Student: The target is cytochrome-b5 reductase from Mesocestoides corti: MVCGGTGLTPMYQLLKHILKSSSDKTKISLVFANQTESDILMRDELEQLRDQNQSQFRIWYTVANPPQNWNYSVGYVDQKMLEEHCYPAGENTVNLLCGPPMMIQNACVPSLTALGHKRESILIF

The starting minibinder is: NVVRRFIIEAPDLDDDDGGTPRMTADLRRIDGIPHVTFEYKGKNPELGAELQAEATLEIIRYLKSQ

This is the structural model for those sequences.
């Protein structure tokens, strides 16, 4: 999952649905892009879900303007960030994208393509 | 442009103030990339959120089967 700003909303609903199911073993990695740390929507809720579901759910943040002592990425989503934090290309991997059109079209799609993900493995909200 | 439409209705069949709540998801391909849009008909936003999640999972299963 790669989200920007309010693009979190549909992803959050799917996260809760997947993680509530004891039979669903889907692993989820979220890359969440925002302008600042304070712009991170539902951060406490997301991190609680991560802490309760460490085998299935992990989170990475990137912000354009970080605070002091920031332990995540800085700036726009790029190929290196997606390589480190998205799952590898394969038949069992789907990339869900929701957020600013420029992030999706100029960063996410080109980067995922360069990493070997097929176009049919990308779903844009 | 629409490759496939997914319709998820509420499990209980009641005449709820203008019909059965439902989520419609339209899957399209643009430059070979799947895109989805959702339309919810209903009054309960929590039900709409659950139907949207179910529709998304059906789309993912469909895409994996290709």

All structures and binding effects here are computed, not measured.

What happens with tyrosine in place of the binder's Ile33, a strand residue lying against the target's Val109, Arg119, Ile122 and Ile124?

Tutor: Predicted binding is about the same, so the starting design remains the current lead. Tyrosine keeps those partners except Ile124, and the ring seems to offer no advantage.

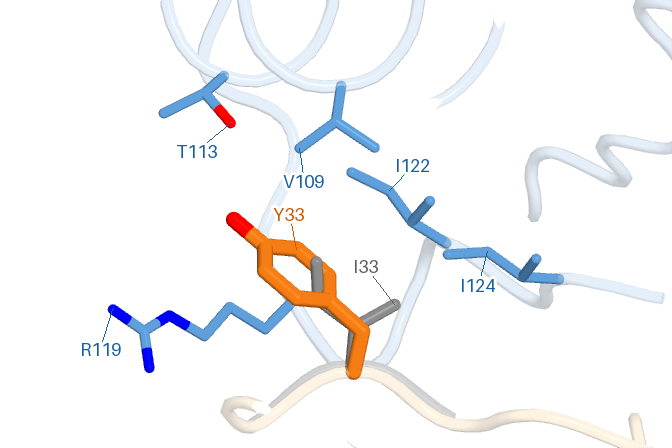
Tyrosine in place of Ile33 near target Val109, Arg119, Ile122 and Ile124, with the old side chain gray, the new one orange and target residues blue. Each close-up shows one of several predicted models, with close polar atoms joined by dashes; the description keeps to bonds found in a majority of the models.

Student: What about phenylalanine in place of Ile59 and isoleucine in place of Leu63? Both helix residues touch the target's Leu123.

Tutor: The pair is predicted to bind worse and is dropped. Ile63 still reaches Leu123, but Phe59 loses steady contact with the target, perhaps because its ring fits poorly.

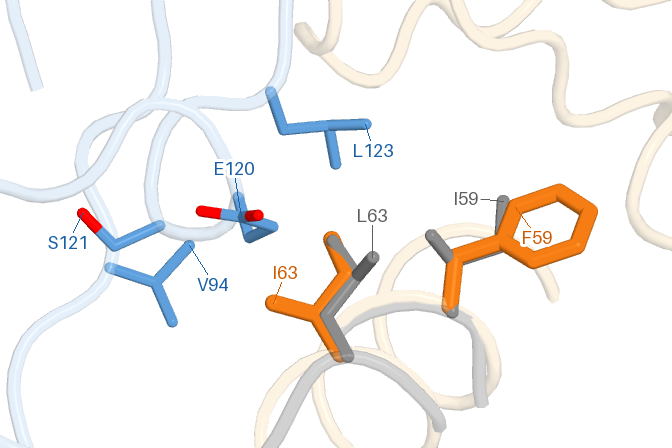
Phenylalanine in place of Ile59 and isoleucine in place of Leu63, near target Val94 and Leu123.

Student: And phenylalanine in place of Gln52, a helix residue that only grazes the target's Pro10?

Tutor: The modelled interaction gets stronger, making this the current lead. Phe52 rests against the target's Pro10, Gln13 and Phe125, probably covering nonpolar surface that glutamine leaves exposed.

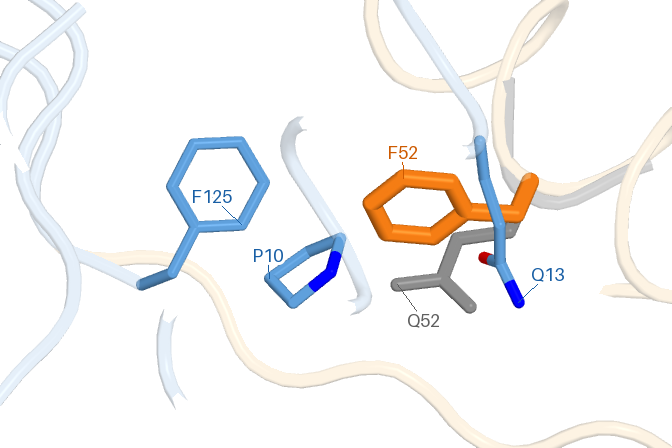
Phenylalanine in place of Gln52, with target Pro10, Gln13 and Phe125.

Student: Next come threonine in place of that Phe52 and methionine in place of His35, a strand residue touching the target's Ile124.

Tutor: Predicted binding is weaker, so neither stays. Met35 retains Ile124, but Thr52 merely brushes Pro10, and a salt bridge from the binder's Glu50 to the target's Lys20 disappears. Losing the ring is the likelier cause.

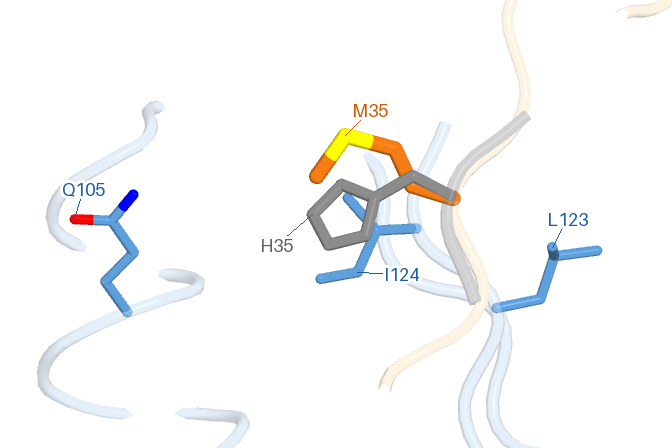
Methionine in place of His35, near target Leu123 and Ile124.

Student: Suppose we put glutamate in place of Pro34, tyrosine in place of Glu50 and lysine in place of Ala53. On the target, Pro34 touches Glu120, Ile122 and Leu123, Glu50 bonds with His17 and Lys20, and Ala53 meets Leu14 and His17.

Tutor: The predicted effect is negative, and the current lead stands. Glu34 keeps only a backbone hydrogen bond to the target's Ile124, Tyr50 touches His17 without the salt bridge, and Lys53 trades Leu14 for Gln13. Charges may suit these partly nonpolar spots poorly, but no mutation is isolated.

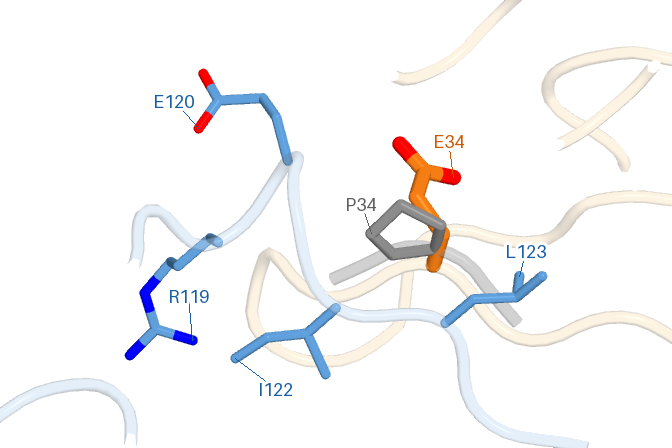
Glutamate in place of Pro34, near target Glu120, Ile122 and Leu123.

Student: What does isoleucine in place of Leu63, beside the target's Leu123, do alone?

Tutor: Predicted binding hardly changes, and it isn't kept. Ile63 preserves the contact, which points to Phe59 as the trouble in the earlier pair.

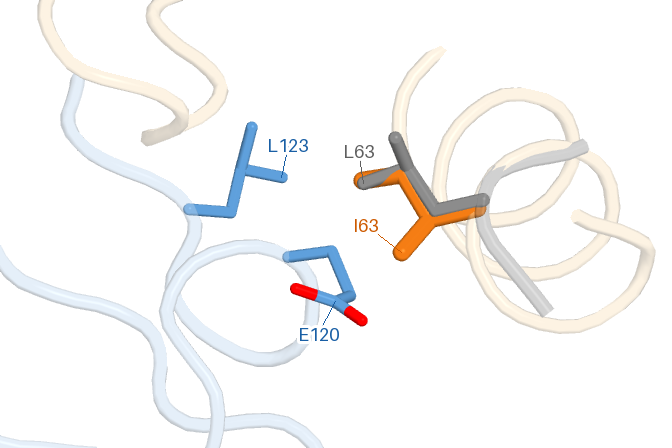
Isoleucine in place of Leu63, near target Glu120 and Leu123.

Student: How about threonine in place of Ile60, which leans from the helix onto the target's Val94 and Leu96?

Tutor: The two are level by the score, so isoleucine stays. Thr60 keeps Val94 but loses Leu96, suggesting some tolerance for a smaller, more polar residue.

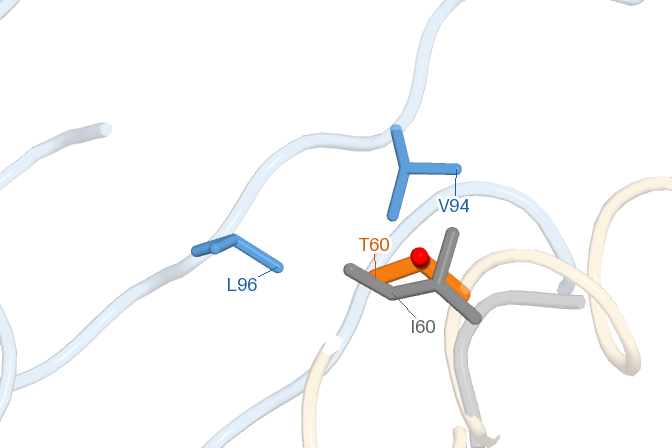
Threonine in place of Ile60, with target Val94 and Leu96.

Student: This step has aspartate in place of Glu50, glutamine in place of Phe52 and tyrosine in place of Thr56. On the target, Glu50 holds His17 and Lys20, Phe52 covers Pro10, Gln13 and Phe125, and Thr56 touches Leu14 and Phe125.

Tutor: Predicted binding is far weaker, and all are discarded. Asp50 loses its partners and Gln52 scarcely reaches Pro10. Tyr56 adds the target's Met11 and Leu123, yet its bulk may crowd the interface. Losing Phe52 probably accounts for part of the drop.

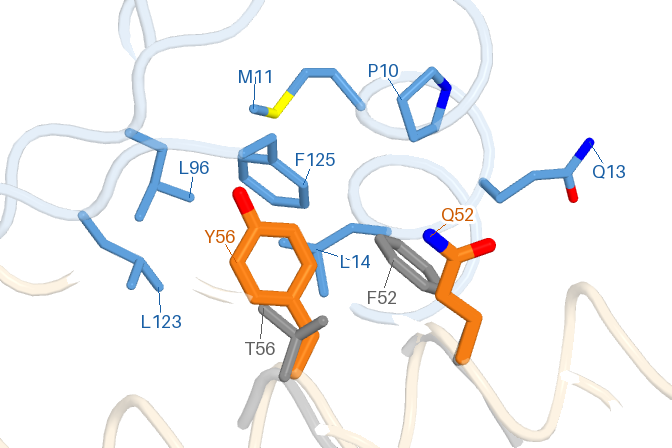
Tyrosine in place of Thr56 and glutamine in place of Phe52, near target Pro10, Met11, Leu14 and Phe125.

Student: And tryptophan in place of Pro34, the strand residue against the target's Glu120, Ile122 and Leu123?

Tutor: This design is predicted to bind better and becomes the current lead. Trp34 lies against Glu120 and Leu123, hydrogen-bonds to the backbone of Glu120, and pairs its own backbone with Ile122 as well as Ile124. The binder's Gly32 also gains a backbone bond to Glu120. Unlike proline, tryptophan has a backbone NH to donate, which probably extends the strand pairing. Glutamate has one too but formed no such bond, so the ring may also matter.

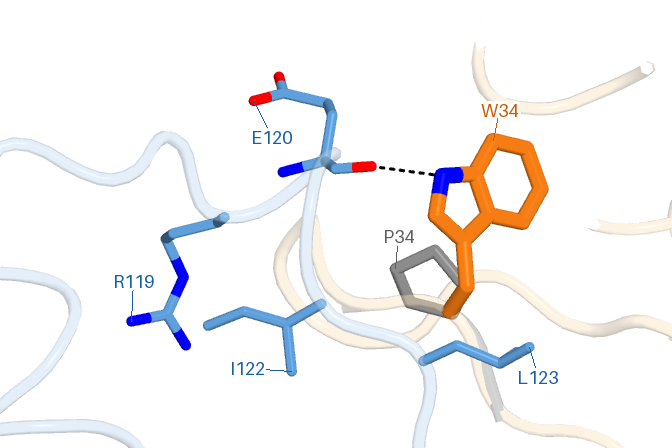
Tryptophan in place of Pro34, with target Glu120, Ile122 and Leu123.

Student: Now take tyrosine in place of Ile33 with isoleucine in place of Val36. Ile33 touches the target's Val109, Arg119, Ile122 and Ile124, while Val36 touches Leu123 and Phe125 and pairs with the backbone of Ile124.

Tutor: The modelled interaction gets much weaker, so both are dropped. Each position keeps its partners, but the new hydrogen bonds from Gly32 and Trp34 vanish. Extra bulk may shift the strand. Tyr33 was neutral earlier, which casts suspicion on Ile36, although that was before Trp34 arrived.

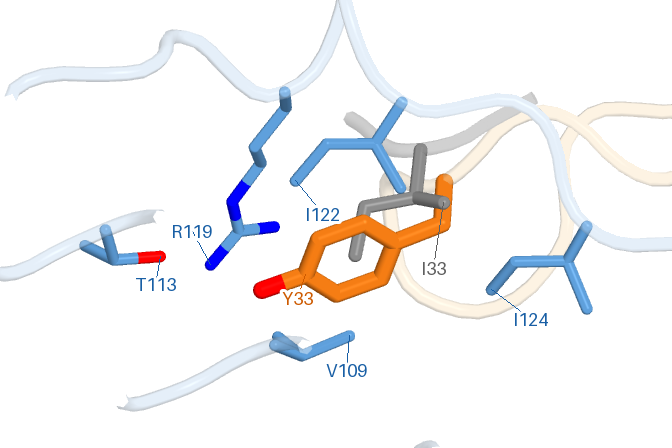
Tyrosine in place of Ile33, near target Val109, Arg119, Ile122 and Ile124.

Student: What of methionine in place of His35 by itself, next to the target's Ile124?

Tutor: The predicted effect is neutral, and histidine stays. Methionine makes the same contact, which supports blaming Thr52 for their earlier joint result.

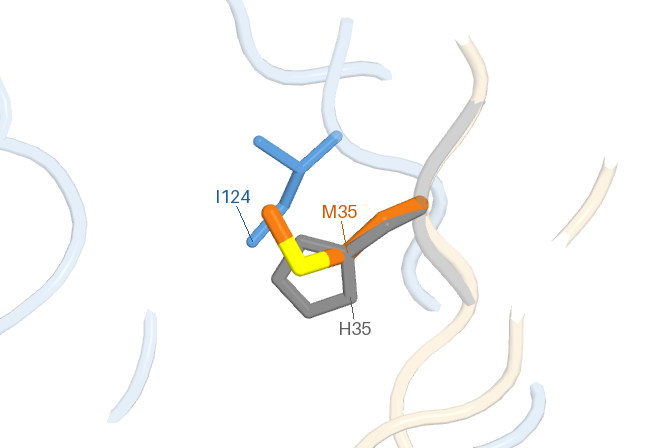
Methionine in place of His35, with target Ile124.

Student: Consider tyrosine in place of Phe52, methionine in place of Ala53 and glutamine in place of Glu54. On the target, Phe52 meets Pro10, Gln13 and Phe125, Ala53 meets Leu14 and His17, and Glu54 skims His17.

Tutor: That combination is inferior by the score and is set aside. Tyr52 loses Gln13, Met53 picks it up, and Gln54 has no lasting contact. Larger side chains may disturb how the helix sits, though the blame can't be divided.

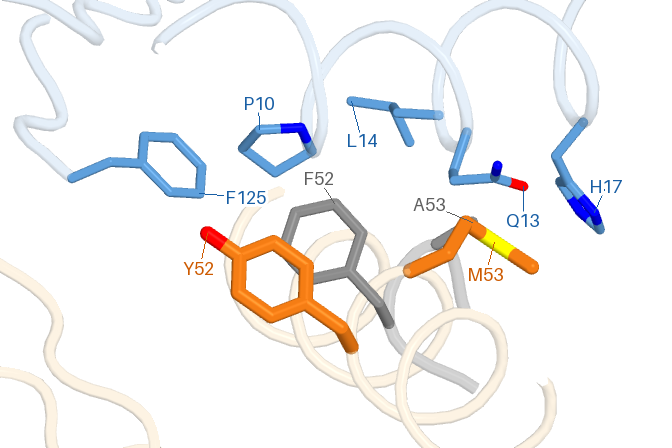
Tyrosine in place of Phe52 and methionine in place of Ala53, near target Pro10, Gln13, His17 and Phe125.

Student: What about glycine in place of Ala49, valine in place of Leu57 and leucine in place of Lys64? These helix residues touch, respectively, the target's Gln13, Leu14 with Ile18, and Asn92 with Val94.

Tutor: Predicted binding is stronger, and all three enter the current lead. Gly49 and Val57 only graze the target, Glu50 loses its bond to His17, and Leu64 keeps lysine's partners. Leucine may suit nonpolar Val94 better, but the contacts don't explain the gain.

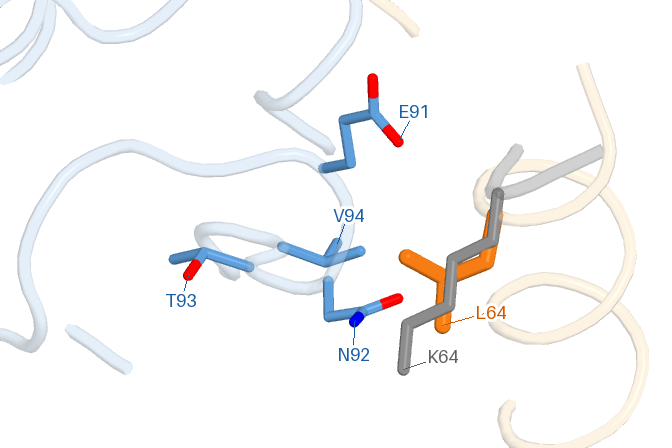
Leucine in place of Lys64, near target Asn92 and Val94.

Student: And valine in place of the binder's Thr20 with isoleucine in place of Met23, strand residues with no lasting target contact?

Tutor: Predicted binding is essentially unchanged, so neither is kept. Both replacements likewise stay off the interface.

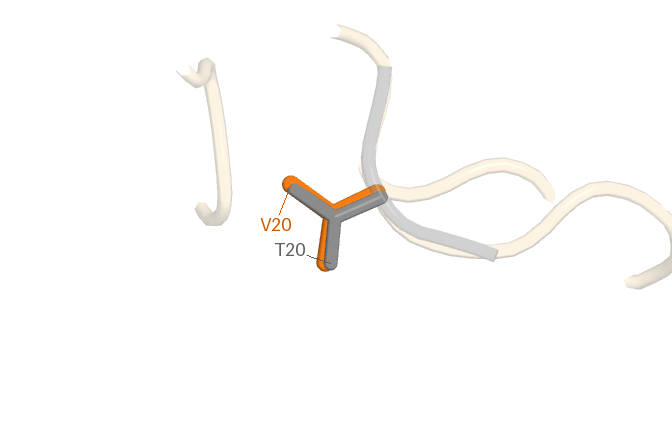
Valine in place of Thr20, with no target residue close enough to draw.

Student: How about alanine in place of the binder's Pro21 and arginine in place of Glu50? Neither steadily touches the target in the current lead.

Tutor: The pair is superior by the score and is carried forward. Neither new residue makes steady contact, so any reason is speculative: alanine might regularize its strand, or the charge reversal might act at a distance.

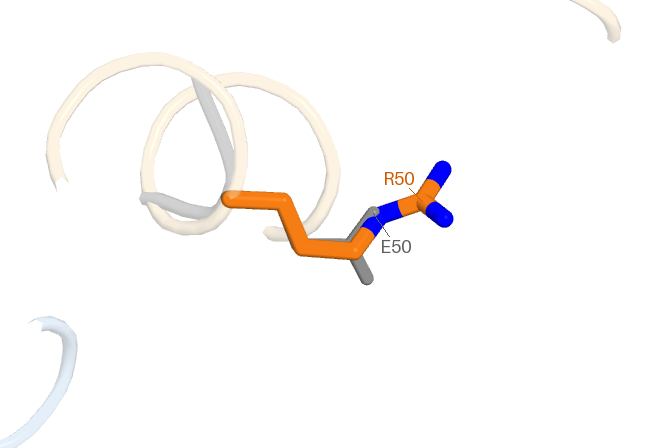
Arginine in place of Glu50, with no target residue close enough to draw.

Student: What happens with isoleucine in place of Val36, against the target's Leu123 and Phe125, and asparagine in place of Ala53, against its Leu14 and His17?

Tutor: The design is predicted to bind far worse, and both are dropped. Ile36 keeps its contacts and Asn53 hydrogen-bonds to the backbone of Leu14, but Phe52 loses the target's Met11 and Ile59 loses Leu123. Both sites may be short of room. Ile36 features in two large drops, though never alone.

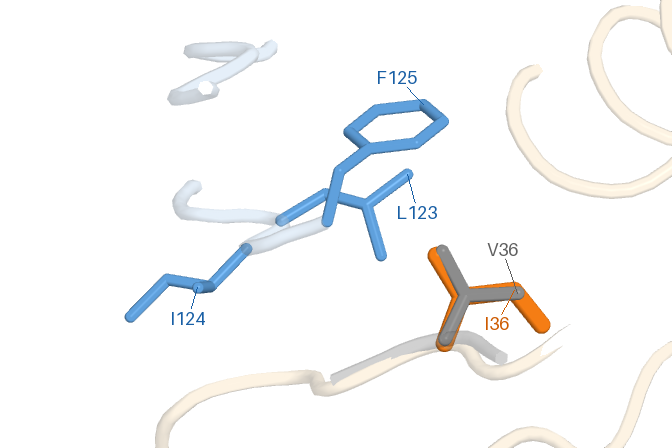
Isoleucine in place of Val36, with target Leu123, Ile124 and Phe125.

Student: Which design is best overall?

Tutor: The one carrying Ala21, Trp34, Gly49, Arg50, Phe52, Val57 and Leu64. It is predicted to bind far better than the start, with a confidently modelled interface: NVVRRFIIEAPDLDDDDGGTARMTADLRRIDGIWHVTFEYKGKNPELGGRLFAEATVEIIRYLLSQ

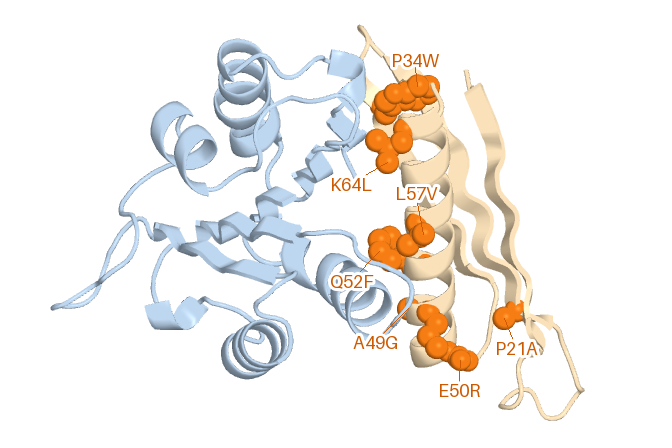
The final complex, with the target pale blue, the binder pale orange and side chains that differ from the start as orange spheres.

Student: So what does this target want?

Tutor: The predictions favor a binder strand pairing with the target's backbone from Glu120 to Ile124, with a nonpolar residue at 33, tryptophan at 34 and valine at 36. Along the binder's helix, they favor phenylalanine at 52 over the target's Pro10, Met11 and Phe125, small residues at 53 and 56 against its Leu14, and aliphatic ones at 59 and 63 against its Leu123. Leucine at 64 fits beside the target's Val94, while 35 and 60 tolerate some change.

They argue against polar replacements for Phe52 and, less certainly because these came in combinations, against glutamate at 34 or added bulk at 36, 53, 56 and 59.